Fitting a Minibinder to Chorismate Lyase

A protein surface that mixes oily side chains with charges and exposed backbone poses a chemical problem. Covering the oily groups is favorable, but every polar group stripped of water needs a new partner. Here that surface is a patch of strands and loops on chorismate lyase from a Gammaproteobacteria bacterium, and the binder is a 70-residue protein with three helices.

Target sequence: MKFNKLTSWMAETKSLEVQNKEILSWLNEPGSITSRIKSFSNFRLKLLRDGPGEVDTAEDDLIITNYEENNIREVVLYSDEEPLIYAKSIIPLETIRLGLGILGNLKENPLGDILFSNPEIKKKYMLFAKFESNKKIFYGRKGIYTVKGYPFSVCEIFLINDS

Starting binder: MSESELQELFRKRAKALVPIALSIAKSKGMSPDEVLKDFLGLDPEDEEAYSGRNRKFYRILKEVLDKAEQ

Predicted structure:
């Protein structure tokens, strides 16, 4: 999936002036996205990619240090038969090696389950942006996390068209 | 990569990062400088530990930040 970011990353949803209350509710979800989906539907994960890759500096520049080697993980989270979230994680190999090894061996397990179950993972920032794909408007968020001081990011784009 | 090309890359990245740092600073009651140092993983109390590229990038970030706050 390919998305063009239309705004800078912003620290608060009100800066994006989102009118759709359903979209706002997802953007401001304080807990696990996976658990939320499971609360009202059948959850399924489709793994698109999980392996070494290059970081798009225009989209994913928020991992702060000179990490040249990264694992790129892309998934789609489904509610029943409907794709609901596209998620892209950037996980430096140093973070896997020195921070938390399971981040390099998730397979088809949702990363969200690890984020909320491991007390060594700290959420540093949650940022928000507006996106376009195929003339449709979407909103997303990027969580910047650390584990033992080693960073990684999780970008989640909610596939709820607002155009 | 030439020094000129590296500096242009750093300026392009700084123009992308400074608005984000300002947004975080406003939201969390931090100084923009604290946010920028946190982005770079720099110890605010030990500038001698900065790498040469991180020091150069930080100077460009500060320059872009100062212009944005005018």
């Amino acid at each position: 999936m390919k998305f063009n970011k239309l705004t800078s990353w912003m620290a608060e949803t009100k800066s994006l002036e989102v009118q759709n209350k359903e979209i706002l509710s997802w953007l401001n979800e304080p807990g696990s996205i996976t658990s939320r989906i499971k609360s009202f539907s059948n959850f399924r994960l489709k793994l698109l990619r999980d392996g070494p890759g290059e970081v798009d500096t225009a989209e994913d520049d928020l991992i702060i240090t000179n990490y040249e080697e990264n694992n790129i993980r892309e998934v789609v989270l489904y509610s029943d038969e409907e794709p609901l979230i596209y998620a892209k994680s950037i996980i430096p190999l140093e973070t896997i090696r020195l921070g938390l090894g399971i981040l390099g061996n998730l397979k088809e397990n949702p990363l969200g389950d690890i984020l909320f179950s491991n007390p060594e993972i700290k959420k540093k920032y949650m940022l928000f942006a507006k996106f376009e794909s195929n003339k449709k408007i979407f909103y997303g968020r990027k969580g910047i996390y650390t584990v033992k001081g080693y960073p990684f990011s999780v970008c989640e784009i909610f596939l709820i068209n607002d155009s | 990569m030439s020094e000129s090309e590296l500096q242009e890359l750093f300026r392009k990245r700084a123009k992308a990062l400074v608005p984000i740092a300002l947004s975080i600073a406003k939201s969390k009651g931090m100084s923009p400088d604290e946010v920028l140092k946190d982005f770079l993983g720099l110890d605010p109390e030990d500038e001698e530990a900065y790498s040469g590229r991180n020091r150069k990038f930080y100077r460009i970030l500060k320059e872009v930040l100062d212009k944005a706050e005018q």

All structures and outcomes here are computed predictions rather than measurements. At the start, the binder's first helix lies against the target's Trp9, Ala11, Glu12, Tyr125 and Leu127, while its second meets Lys124 and Tyr125. Every swap is in the binder, and each round is built on and compared with the best design so far.

The first round makes Ser27→His and Lys28→Tyr in the first helix. The serine hydrogen-bonds to target Glu12, and the lysine has no lasting contact. The pair greatly outperforms the start in silico and is kept. His27 retains the bond and also rests on target Ala11, while Tyr28 lies against target Tyr125 and hydrogen-bonds to the backbone of Met126. Both rings plausibly add buried surface while satisfying polar groups.

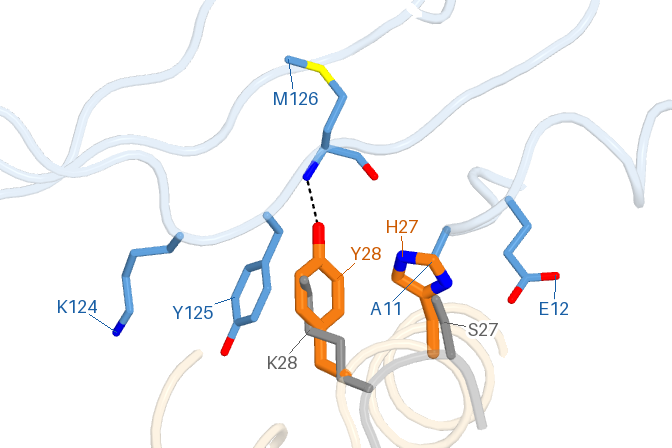
Ser27→His and Lys28→Tyr near target Ala11, Glu12, Tyr125 and Met126, with old side chains gray, new ones orange and target residues blue. Throughout, dashed lines are the polar contacts of just the one model drawn; a bond that most other predictions lack is treated as absent in the text.

Next, Arg13→Leu replaces a first-helix side chain that touches target Thr57 and hydrogen-bonds to its backbone. The swap is predicted to diminish binding sharply and is dropped. No reliable pose emerges, which suggests that this loop needs the charge or hydrogen-bond donors that leucine lacks.

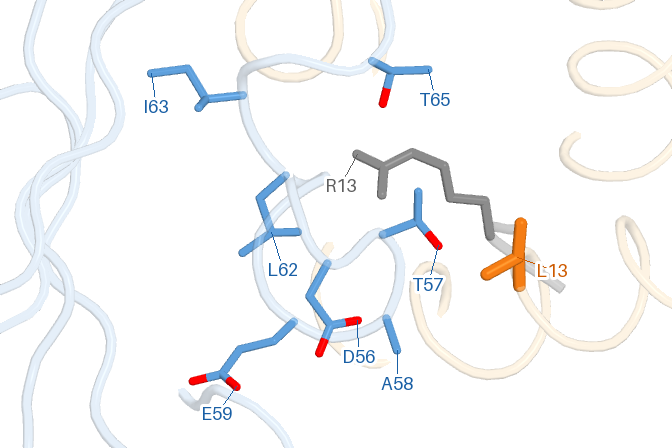
Arg13→Leu near target Thr57, Glu59, Leu62 and Ile63.

Met30→Val shortens a loop residue that leans on target Tyr125. The modelled interaction gets stronger, and the swap stays. Valine only grazes Tyr125, but the binder shifts, bringing its Phe10, Leu17 and Val35 onto target Asn66, Ile63 and Tyr125, respectively, as its Ile20 and Arg13 give up some packing. The benefit probably comes from this reseating.

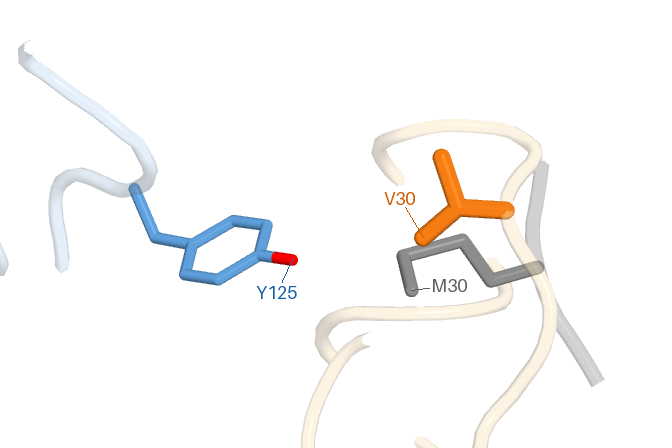
Met30→Val beside target Tyr125.

The following round combines Phe10→Leu, Arg13→Ala, Val35→Ala and Phe39→Tyr. On the target, Phe10 touches Asn66, Arg13 meets Leu62 and the Thr65 backbone, Val35 touches Tyr125, and Phe39 sits among Ile63, Tyr125 and Ile144. The variant is far inferior by the score and is discarded. It has no dependable pose. Losing arginine could be enough to explain this, so the other swaps cannot be judged.

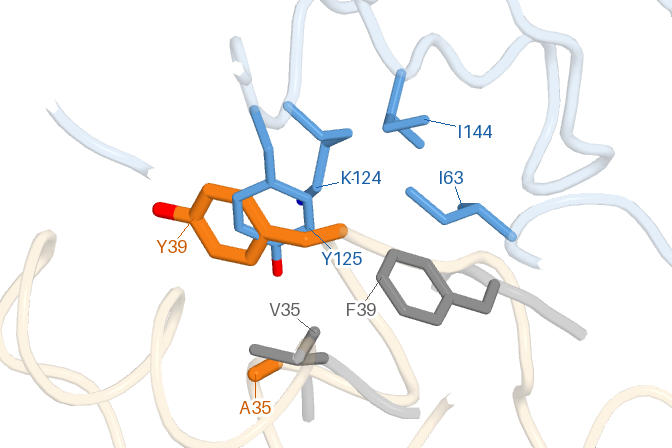
Phe39→Tyr and Val35→Ala laid onto the earlier design's pose, near target Ile63, Tyr125 and Ile144.

Leu17→Arg and Ile20→Val in the first helix come with Arg53→Glu and Asn54→Lys in the third. Leu17 rests on target Ile63, Ile20 brushes Ile63 and Leu127, Arg53 pairs with Glu68, and Asn54 hydrogen-bonds to Asn66. The set is predicted to boost binding and is carried forward. Arg17 hydrogen-bonds to the backbone of target Leu62 and Ile64, and Val20 nestles against Leu62 and Leu127. Glu53 touches target Tyr67, and Lys54 forms a salt bridge with Glu94. Arginine suits exposed backbone carbonyls, but the credit belongs to the group.

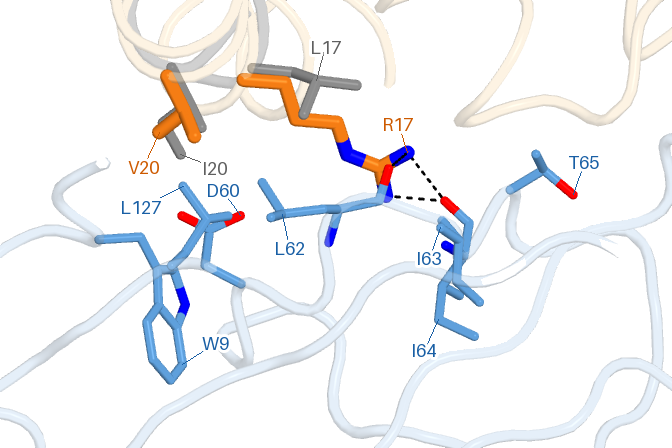
Leu17→Arg and Ile20→Val near target Leu62, Ile63, Ile64 and Leu127.

Gln7→Lys alters a residue with no lasting contact, and Ala16→Lys alters one resting on target Asp60. The score is essentially unchanged, and neither is kept. Lys7 stays clear of the target, while Lys16 skims Thr57 and Ala58 without forming a salt bridge.

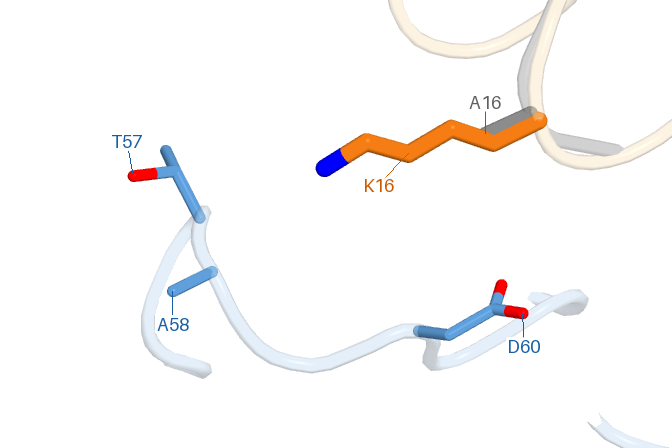
Ala16→Lys near target Thr57, Ala58 and Asp60.

In the second helix, Val35→Tyr and Asp38→Phe change two neighbors of target Tyr125. The aspartate also hydrogen-bonds to that tyrosine and pairs with target Lys124. This variant underperforms badly in silico and is set aside. Tyr35 still touches Tyr125, and Phe38 spreads as far as target Ile144, Thr146 and Pro151. However, the salt bridge is gone, the pose shifts, and binder Arg17 loses its backbone bonds. Added bulk apparently cannot repay the lost polar pairing.

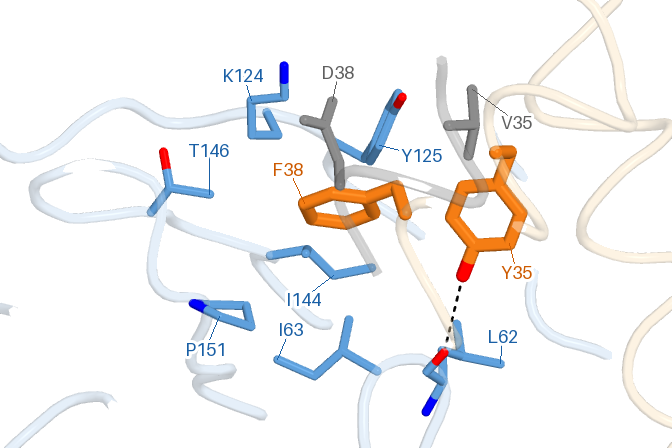
Asp38→Phe and Val35→Tyr near target Lys124, Tyr125, Ile144 and Pro151.

Another round makes Ala16→Met, Tyr28→Glu, Leu40→Phe and Glu53→Asn. The outgoing residues respectively touch target Asp60, engage Tyr125 and Met126, graze Thr65 and Pro151, and rest on Tyr67. The modelled interaction becomes much weaker, so all are dropped. Met16 adds target Ala58, Phe40 finds Leu62, and Asn53 only skims Asn66. Glu28 loses the bond to the target's Met126 backbone, a plausible cost because a carboxylate cannot donate a hydrogen bond as tyrosine can.

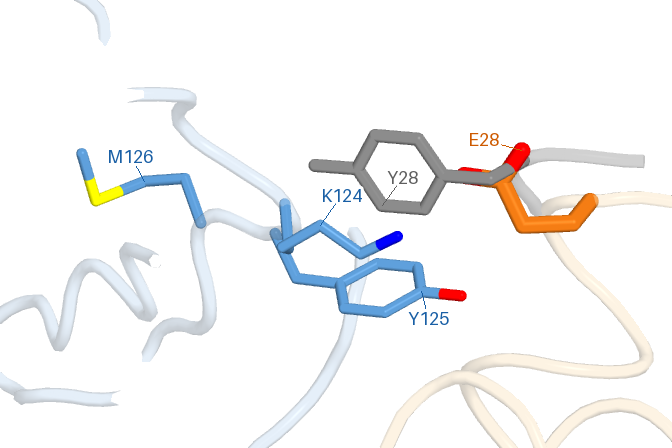
Tyr28→Glu near target Lys124, Tyr125 and Met126.

Ser4→Glu and Tyr50→His change residues with no stable hold on the target. They are expected to make little difference and are not adopted. Their replacements also stay out of the interface.

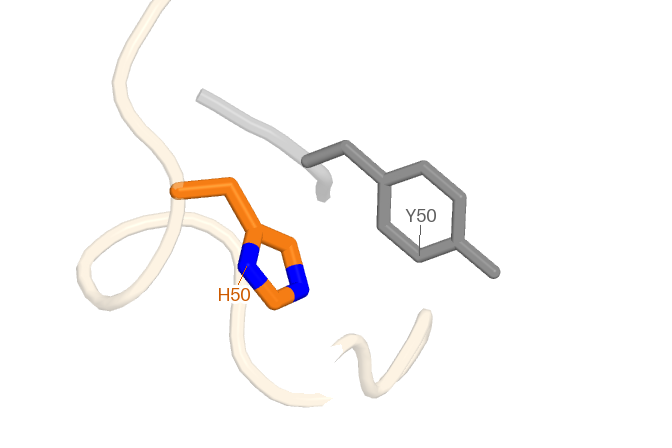
Tyr50→His, with no target residue near enough to draw.

Phe39→Ala is paired with Glu53→Trp. The phenylalanine now lies against target Leu62, Ile63 and Ile144, and the glutamate against Tyr67. The pair is expected to hurt binding and is rejected. Ala39 no longer reaches target Ile144, while Trp53 lies on Thr65 and Glu68. An underfilled hydrophobic patch is a likely cause, though tryptophan may contribute.

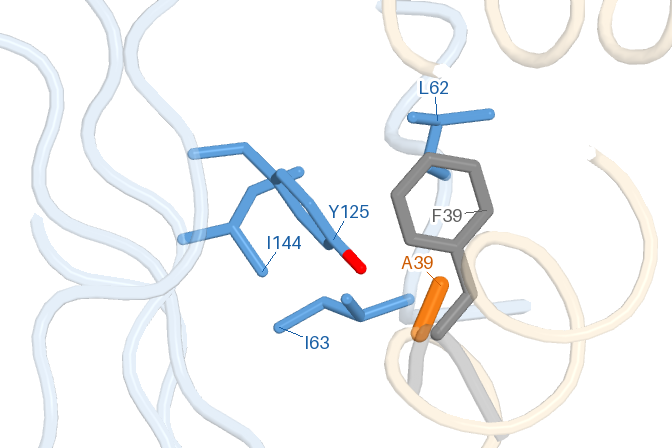
Phe39→Ala near target Leu62, Ile63 and Ile144.

Arg17→Leu, His27→Ser, Tyr28→Lys and Glu53→Arg restore starting residues. The outgoing side chains engage the target's Leu62–Ile64 stretch, Ala11 and Glu12, Tyr125 and Met126, and Tyr67, respectively. The result is inferior by the score and is not kept. Ser27 still bonds to target Glu12 and Arg53 finds the Tyr67 backbone, but Leu17 and Lys28 make no backbone bonds, which may account for the decline.

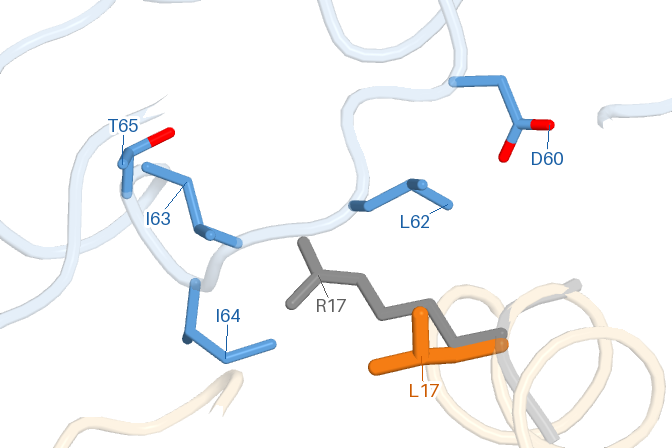
Arg17→Leu near target Leu62, Ile63 and Ile64.

Ala16→Lys is then tried alone, again replacing the contact with target Asp60. Predicted binding holds about level, and alanine stays. The lysine merely brushes target Ala58, so its charge seems to go unused.

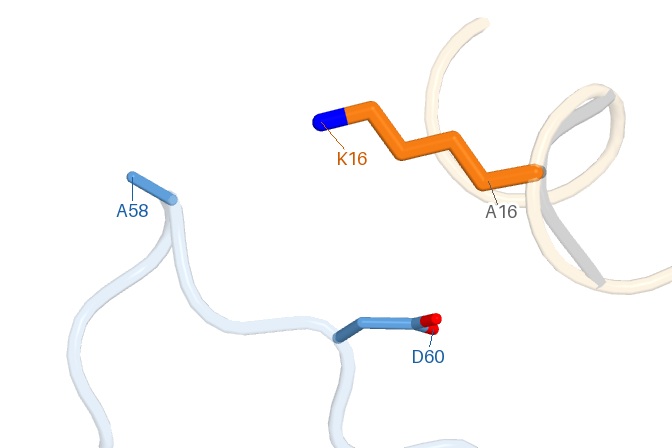
Ala16→Lys near target Ala58 and Asp60.

The same Ala16→Lys swap next accompanies Arg13→Lys, replacing an arginine that now hydrogen-bonds to target Asn66 and the Ile64 backbone. The variant performs about equally in silico and is not adopted. Lys16 grazes target Asp60, while Lys13 forms a salt bridge with Asp61. Since leucine is poorly tolerated at binder position 13, a long, positive side chain seems to be what matters.

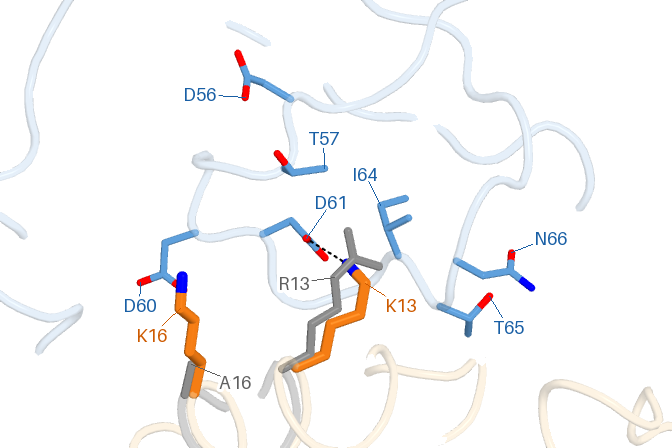
Arg13→Lys and Ala16→Lys near target Asp60, Asp61, Ile64 and Asn66.

Arg13→Ile, Tyr28→Phe, Glu34→Gln and Phe39→Val follow. Arg13 and Tyr28 hold target backbone at Ile64 and Met126, Glu34 skims Lys124 and Tyr125, and Phe39 covers Leu62, Ile63 and Ile144. Modelled binding weakens greatly, and the set is discarded. Ile13 touches target Thr57 and Ile63 without hydrogen bonding. Phe28 and Val39 rest on target Tyr125, which Gln34 only grazes, and binder Arg17 loses its backbone bonds. The missing donors and the smaller side chain at position 39 are all plausible causes.

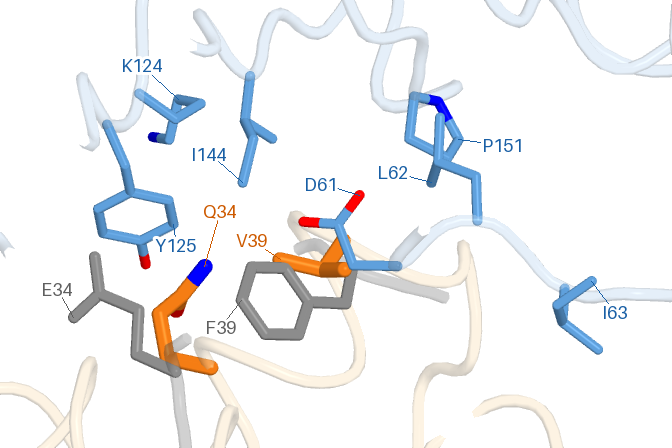
Phe39→Val and Glu34→Gln near target Leu62, Ile63, Lys124, Tyr125 and Ile144.

Ser23→Ala removes a hydroxyl from a residue that just reaches target Ala11. The score hardly moves, and serine remains. Alanine makes the same glancing contact, so the hydroxyl appears dispensable.

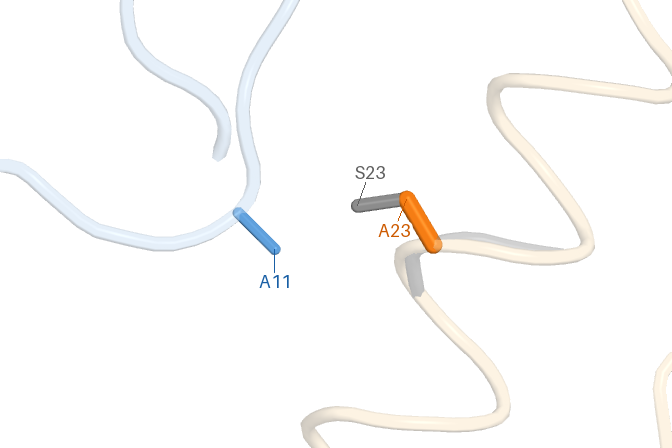
Ser23→Ala beside target Ala11.

Phe10→Ile, His27→Ala, Lys54→Phe and Phe57→Tyr are made together. Phe10 grazes target Thr65, His27 holds Ala11 and Glu12, Lys54 pairs with Glu94, and Phe57 rests on Thr65. The combination is expected to hurt binding severely and is dropped. Ile10 skims target Tyr67, Phe54 meets Asn66, and Tyr57 lies on Ile64 and Tyr67. These contacts apparently cannot replace the lost bonds to target Glu12, Glu94 and the Ile64 backbone.

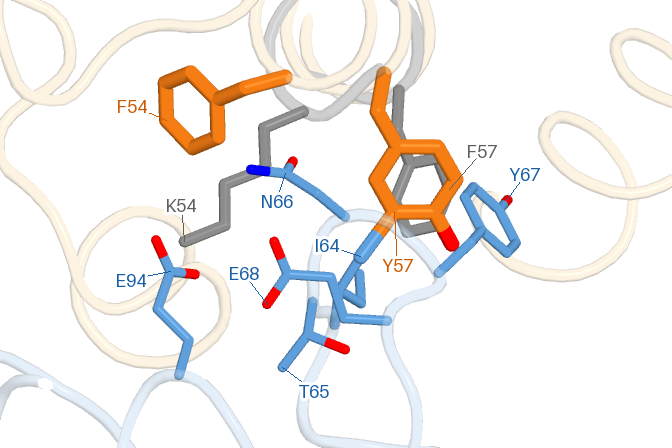
Phe57→Tyr and Lys54→Phe near target Ile64, Asn66, Tyr67 and Glu94.

Glu48→Lys and Lys67→Glu reverse two charges that make no sustained target contact. The modelled interaction is about as strong as before, and neither is kept. Both new side chains likewise stay off the target.

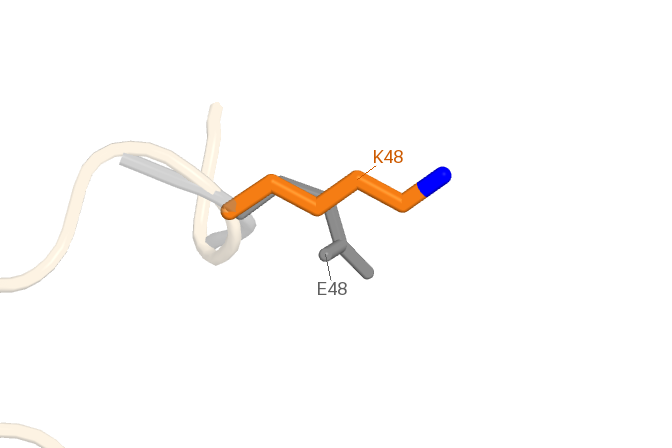
Glu48→Lys, with no target residue near enough to draw.

The best design overall carries Leu17→Arg, Ile20→Val, Ser27→His, Lys28→Tyr, Met30→Val, Arg53→Glu and Asn54→Lys. It far outperforms the start in silico, and its interface is predicted with confidence.

Final binder: MSESELQELFRKRAKARVPVALSIAKHYGVSPDEVLKDFLGLDPEDEEAYSGEKRKFYRILKEVLDKAEQ

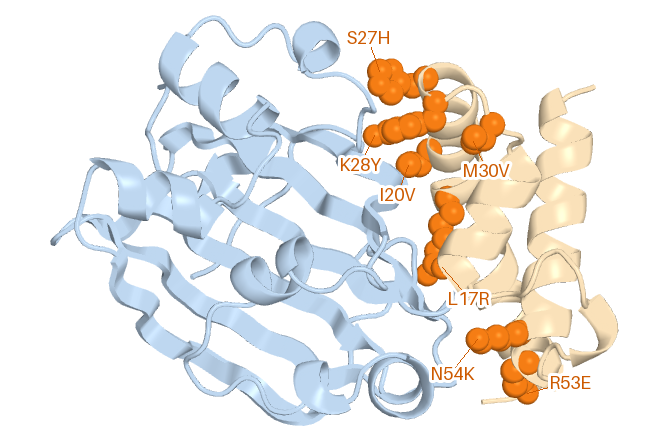
The final complex, with the target pale blue, the binder pale orange and side chains that differ from the start as orange spheres.

The predictions favor a binder that surrounds hydrophobic packing with well-matched polar groups. The clearest preferences are for arginine or lysine at binder position 13, facing the target's acidic loop, and valine over methionine at 30. The other evidence comes from grouped swaps. It favors Arg17 against the backbone of target Leu62 and Ile64, His27 at target Glu12, and Tyr28 to cover target Tyr125 while bonding to Met126. Binder Asp38 and Lys54 supply opposite charges to target Lys124 and Glu94. Between these, binder Val20, Ile24, Val35 and Phe39 cover the oily surface of target Leu62, Ile63, Tyr125, Leu127 and Ile144.

The predictions disfavor nonpolar residues at binder position 13, small ones at 39, and trading salt bridges or backbone hydrogen bonds for hydrophobic bulk. Lysine at 16, alanine at 23 and changes away from the interface offer no expected gain.